# Redesigning a minibinder for a bacterial tRNA methyltransferase

The target is a bacterial tRNA (guanine-N(1)-)-methyltransferase C-terminal domain-containing protein.

Target sequence: MSLYLALVHYPVCNKKGEVVSTSITNLDIHDLARSAKTFGARGVFFVTPVPSQQWFARRIIVHWSKGVGAVYNPTRKEAVELVRLADDLEAVAEAIHEQTGRDALFVATTAKPRPNALGFAALRRRLETSDEPFCLVFGTGWGLHPELFEQVDFILEPVCGPSEYNHLSVRAAVAIVLDRLLGRSEDKREHED

Starting binder, the first template for substitutions: QYLVLVFRFKTEEDMKEFVDRLFEYFEDSGDYDLLDALFDFPIYIVIDEDGNYVLNIIPPSFF

Folding the sequences together gives this model.
């Protein structure tokens, strides 16, 4: 089954709800690439139209995918090779179609409850039974700009704990979501052998 | 407390040249610990309110 991740740096919201662009960091590239590789995602898109951010991210990617870093540390090369850049979600859709021959279904994530949100169990079942590629969309900053929720096919229920505290970092949120969707449960491990 | 290194550039071209020279230093060093540094500490750019390109480097604590 084909799963992709998209980390959106623009358009996102700041604390005041204003539209901003956030910076791509080497830590985000590394953490998302390793999480994606661990759980079998086929690609990780960093989404921004800002040319200087794209250039900087490419410089990091080249170092570890084709440069001296690739020779020094081939396991990092394997993860970083999943990393892609895109101007917007339309470009992500085009890239997935080019790679798979199929149109991707987009699933936005958010910390806020939304009506008709898709549950983790329901999404997991779709991933297990569908031939279509899926792309999970995560926001940086204070979250995805509201217009992006109109561009996706589904909105996933938020990751919540038992308390009212709901401020996971995006790198942690990605890992938790991937584990809930693609990780092995204790119940399922008993039947694998 | 972390030490933050901040470099400001008026143009994108000057920022790119500095970053290339910095990464080339790591790539040419032959010191594999320096090669790993690109994943061990935050490096990122910001475009500030005045339009400057600001490179931020937060080196790891070695001590």
């Amino acid at each position: 089954m084909s799963l992709y991740l998209a980390l959106v740096h623009y358009p996102v919201c700041n604390k005041k709800g204003e539209v901003v662009s956030t910076s791509i960091t080497n830590l985000d590239i590394h953490d998302l690439a390793r999480s994606a590789k661990t759980f079998g995602a086929r690609g990780v898109f960093f989404v921004t139209p800002v040319p200087s951010q794209q250039w900087f991210a490419r410089r990091i990617i080249v170092h570890w995918s084709k440069g001296v870093g690739a020779v020094y540390n081939p396991t990092r090369k394997e993860a970083v090779e999943l990393v892609r850049l895109a101007d917007d979600l339309e470009a992500v859709a085009e890239a997935i179609h080019e790679q798979t021959g199929r149109d991707a279904l987009f699933v936005a994530t958010t910390a806020k409850p939304r009506p008709n949100a898709l549950g983790f169990a329901a999404l997991r079942r779709r991933l297990e039974t569908s031939d279509e590629p899926f792309c999970l969309v995560f926001g940086t900053g204070w979250g995805l700009h509201p217009e992006l929720f109109e561009q996706v096919d589904f909105i996933l229920e938020p990751v919540c704990g038992p308390s009212e505290y709901n401020h996971l970092s995006v790198r942690a949120a990605v890992a938790i979501v991937l584990d809930r969707l693609l990780g092995r449960s204790e119940d399922k491990r008993e039947h694998e052998d | 407390q972390y030490l933050v290194l901040v470099f400001r550039f008026k143009t994108e071209e000057d920022m790119k040249e500095f970053v290339d020279r910095l990464f080339e230093y790591f790539e040419d060093s032959g010191d594999y610990d320096l090669l790993d540094a690109l994943f061990d500490f935050p490096i990122y750019i910001v475009i500030d309110e005045d339009g400057n390109y600001v490179l931020n480097i937060i080196p790891p604590s070695f001590f």

All structures and binding effects here are computed predictions, not laboratory measurements.

## Step 1: K16L, F39Y, I43V

The binder with K16L, F39Y and I43V is predicted to be a far weaker hit than the template. In the template, K16 lies against target W55, F39 against target H30, W64 and R76, and I43 against target N26 and F56. The variant has no reliable pose, so the cause is unclear.

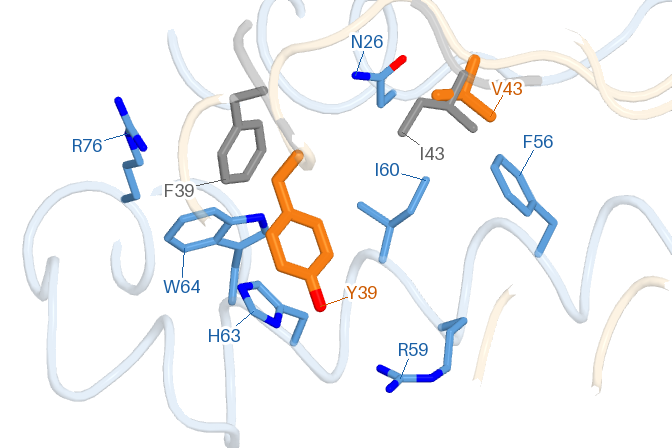
F39Y and I43V overlaid on the template's pose near target N26, F56 and W64, with old side chains gray, new ones orange and target residues blue. Each close-up shows one of several predicted models, with close polar atoms joined by dashes; only those that persist from model to model count as bonds in the text.

## Step 2: M15F, L38N, F41Y

The complex bearing M15F, L38N and F41Y is likely looser than the template's. Binder F15 gains contact with target W55 and F56, and Y41 preserves a backbone hydrogen bond to target N26. However, L38N gives up contact with target N26 and W64, which may outweigh the gain.

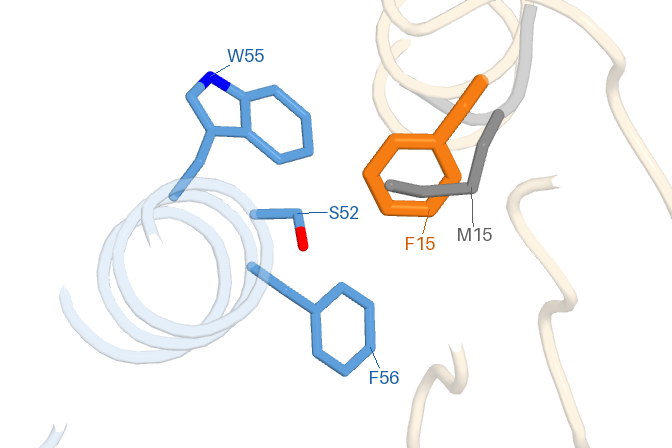
M15F beside target S52, W55 and F56.

## Step 3: F39Y, I43S, I45N

The F39Y/I43S/I45N mutant should bind far less avidly than the template, as modelled. Both isoleucines, on the binder's second strand, originally touch target F56. Polar replacements plausibly suit that ring poorly, though no dependable pose confirms it.

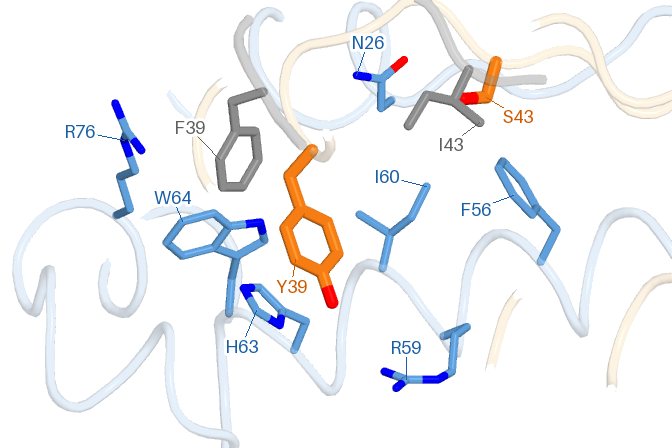
F39Y and I43S overlaid on the template's pose near target N26, F56 and W64.

## Step 4: E27Q, L38I, P42R

Introducing E27Q, L38I and P42R increases predicted affinity, and this variant becomes the template. Neutral Q27, in the binder's first helix, keeps target V68 but loses the salt bridge to target R59 and hydrogen bond to target H63. Binder I38 only grazes the surface. P42R shifts contact from target L27 to T25, while binder F63 picks up target L27. These contacts do not readily explain the gain.

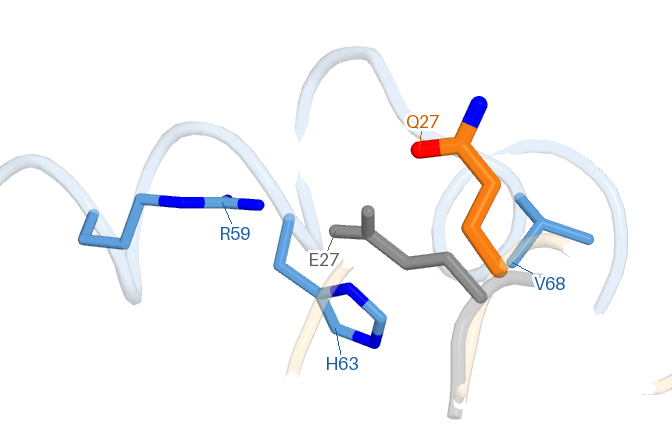
E27Q beside target R59, H63 and V68.

## Step 5: K16Y, I43L, Y44I

The binder with K16Y, I43L and Y44I is a far weaker predicted hit than the template. In the template, I43 pairs backbones with target N26, and Y44 covers target S23 and T25. Reshaping this strand may spoil the fit, but the variant cannot be placed with confidence.

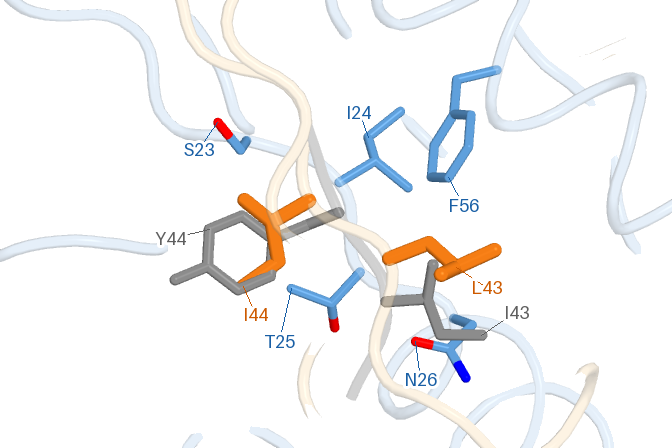
I43L and Y44I beside target S23, T25, N26 and F56.

## Step 6: K16N, F26A, R42F, I45A

The modelled complex bearing K16N, F26A, R42F and I45A is likely much looser than the template's, and its geometry is uncertain. Alanine removes most of the side chain with which binder I45 meets target S52 and F56, one possible cause among several.

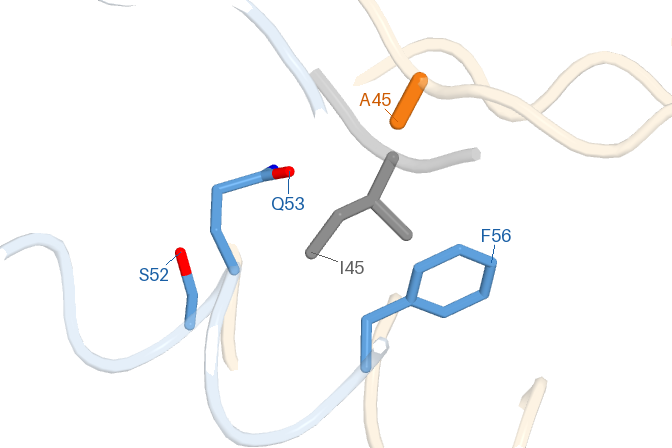
I45A beside target S52, Q53 and F56.

## Step 7: V19K, Q27M, Y53H

The V19K/Q27M/Y53H mutant is expected to bind far less avidly than the template. Binder V19 originally nestles against target W55 and F56, where burying a charge would probably be costly. No trustworthy pose emerges to test this.

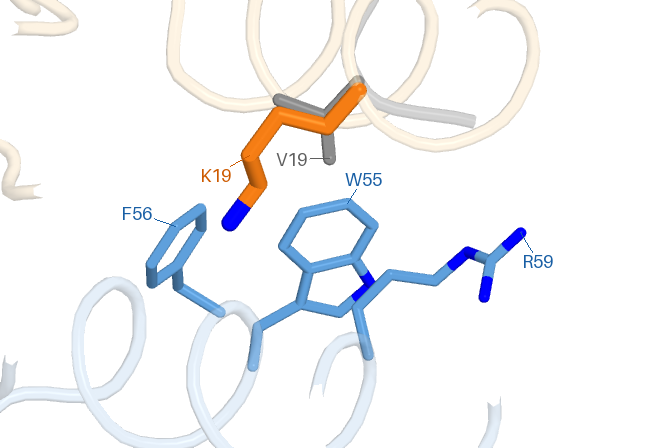
V19K overlaid on the template's pose near target W55, F56 and R59.

## Step 8: E24Q, L35V, I43V

Introducing E24Q, L35V and I43V lowers computed affinity relative to the template. Binder Q24 remains peripheral, and V43 retains its contacts with target N26 and F56. The shorter V35, in the binder's second helix, no longer reaches target V68, which may account for the decline.

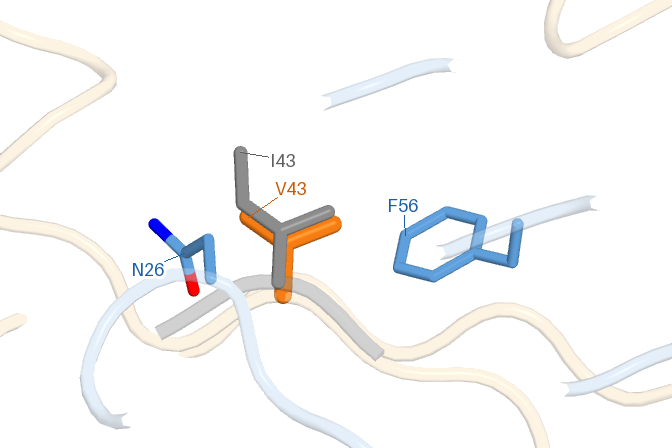
I43V beside target N26 and F56.

## Step 9: V19L, E24W, F63I

The binder with V19L, E24W and F63I is modelled as a far weaker hit than the template. Binder L19 keeps target W55 but loses target F56, as does binder L55. F63I releases target L27, and E24W finds no lasting partner. Poorer hydrophobic coverage is a plausible explanation.

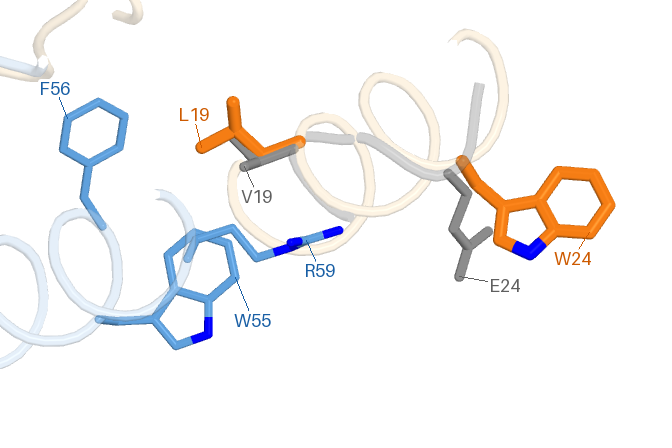
V19L and E24W with target W55, F56 and R59.

## Step 10: F26Y, L35R, L55Q

The complex bearing F26Y, L35R and L55Q is predicted to be much looser than the template's. Binder L35 and L55 originally rest on target V68 and F56, respectively. Charged or polar replacements probably mismatch these nonpolar partners, although the new arrangement is unresolved.

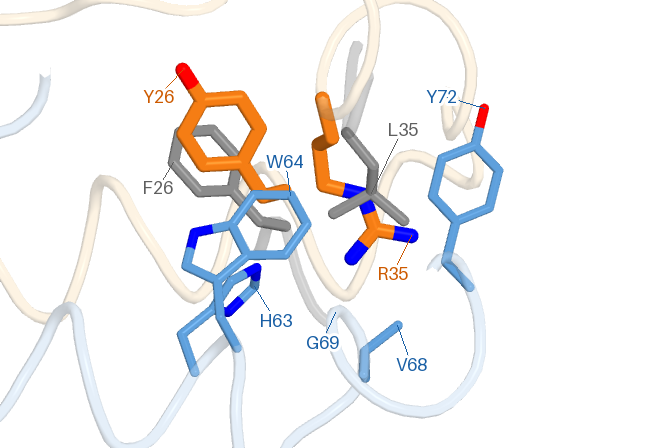
L35R and F26Y near target H63, W64, V68 and Y72.

## Step 11: K16W, I43L, V46I, I47V

The K16W/I43L/V46I/I47V mutant should bind far less avidly than the template, and the prediction yields no settled pose. Binder V46 and I47 only skim the target, so suspicion falls on K16W, beside target W55, and I43L, beside target N26 and F56.

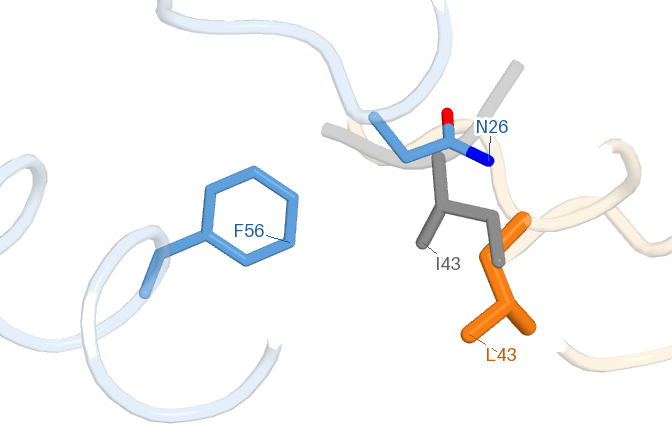
I43L beside target N26 and F56.

## Step 12: M15Q, Q27E, L55R

Introducing M15Q, Q27E and L55R sharply decreases predicted affinity from the template's level, leaving the pose in doubt. Q27E restores a residue the starting binder accommodates, so likelier causes are the charge L55R brings toward target F56 or the polarity M15Q adds near target W55.

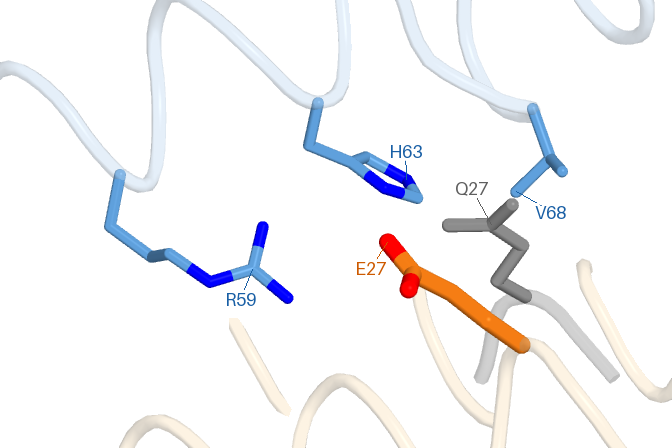
Q27E beside target R59, H63 and V68.

## Step 13: V19I, D36L, R42E, L55W

The modelled complex bearing V19I, D36L, R42E and L55W is likely tighter than the template's, and this variant becomes the template. Binder I19 keeps target W55 and F56 with a larger side chain, and the new tryptophan on the binder's third strand meets target F56. D36L retains target Y72 and adds target V68, while R42E moves from target T25 to L27.

Nearby, binder F39 gains target I60 and H63, and binder D40 gains target W64, although binder F23 and Q27 lose contacts. Fuller hydrophobic packing may explain the result, but no substitution can be credited alone.

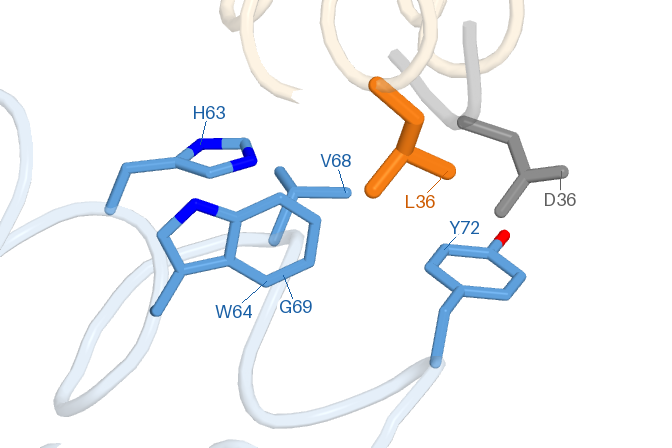
D36L near target V68 and Y72, with the previous binder overlaid on the new pose.

## Step 14: S29T, I43M, Y44N

The binder with S29T, I43M and Y44N is predicted to be a far weaker hit than the template. Binder T29 stays off the interface. I43M preserves the backbone bonds to target N26 but loses target I60, and Y44N loses target T25. Backbone pairing alone seems insufficient.

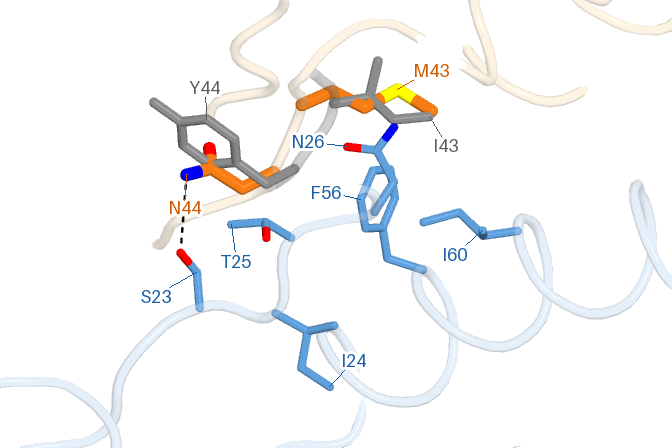
I43M and Y44N near target S23, T25, N26 and I60.

## Step 15: E12Q, F39R, Y44H, Y53F

The complex bearing E12Q, F39R, Y44H and Y53F is expected to be much looser than the template's. Binder H44 and F53 keep their partners, but E12Q drops a hydrogen bond to the backbone of target S52. F39R retains target W64 while losing target N26, I60 and H63, suggesting that arginine fits this largely nonpolar site poorly. Binder D40 also loses its salt bridge to target R76.

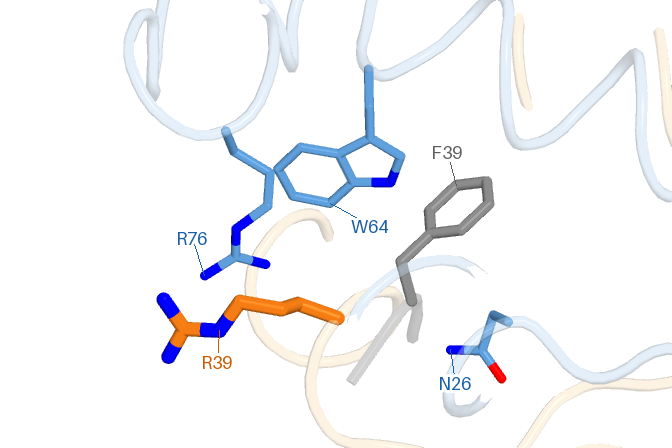
F39R near target N26, W64 and R76, with the template overlaid on the new pose.

## Step 16: F23T, I43M, Y44S, I47V

The F23T/I43M/Y44S/I47V mutant is predicted to bind far less avidly than the template. Here I43M preserves its contacts, whereas the small serine of Y44S hardly reaches target S23 and T25, a plausible cause. Binder positions 23 and 47 have little target contact before or after, though they could affect the fold.

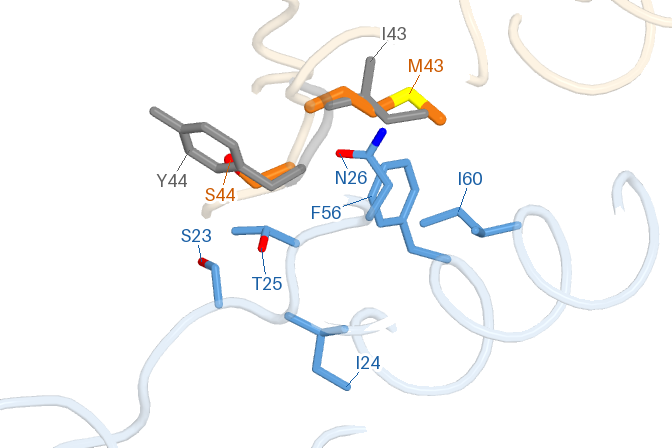
I43M and Y44S near target S23, T25, N26 and F56.

## Step 17: E24N, A37R, Y44N

Introducing E24N, A37R and Y44N greatly reduces computed affinity relative to the template. Binder positions 24 and 37 make no stable target contact in either design. Y44N largely withdraws from target S23 and T25, again implicating the lost ring, though binder M15 and Y53 also lose contacts.

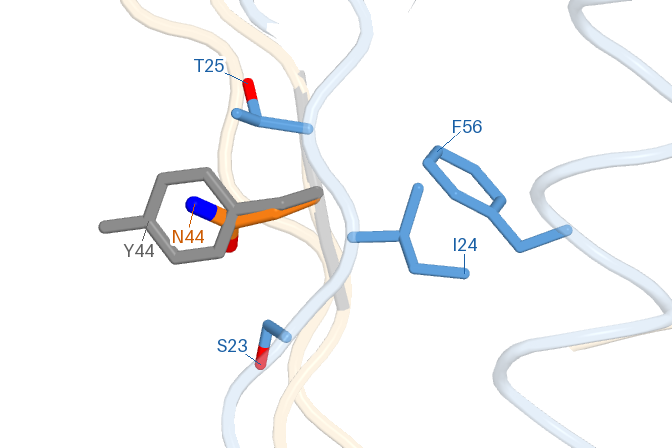
Y44N near target S23, I24, T25 and F56.

## What this target wants from a binder

The best design is the template from step 13, which differs from the start by V19I, E27Q, D36L, L38I, P42E and L55W.

Final sequence: QYLVLVFRFKTEEDMKEFIDRLFEYFQDSGDYDLLLAIFDFEIYIVIDEDGNYVWNIIPPSFF

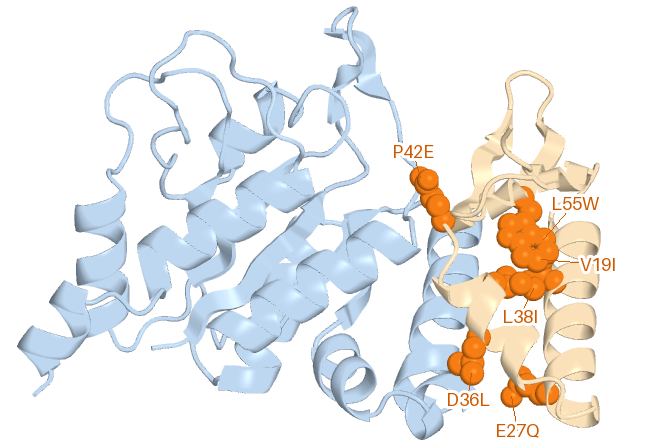
The final complex, with the target pale blue, the binder pale orange and side chains that differ from the start as orange spheres.

The predictions favor a binder strand whose backbone hydrogen-bonds to target S23, N26 and Q53. On that strand, they favor isoleucines at 43 and 45 against target F56, and tyrosine at 44 over target S23 and T25. Binder position 42 appears to accept either charge.

Around target W55 and F56, the favored binder has isoleucine at 19 and tryptophan at its own position 55, with binder D20 pairing with target R59. Shape seems to matter, since leucine at 19 misses target F56. On the binder's second helix, the predictions favor phenylalanine at 39 against target I60, H63 and W64, and leucines at 35 and 36 against target V68.

They disfavor polar or charged replacements at these hydrophobic positions and small residues at binder position 44. Every variant replacing binder K16 or I43 also fares worse, so both are worth keeping. Because substitutions always come in groups, each single-position preference remains an inference.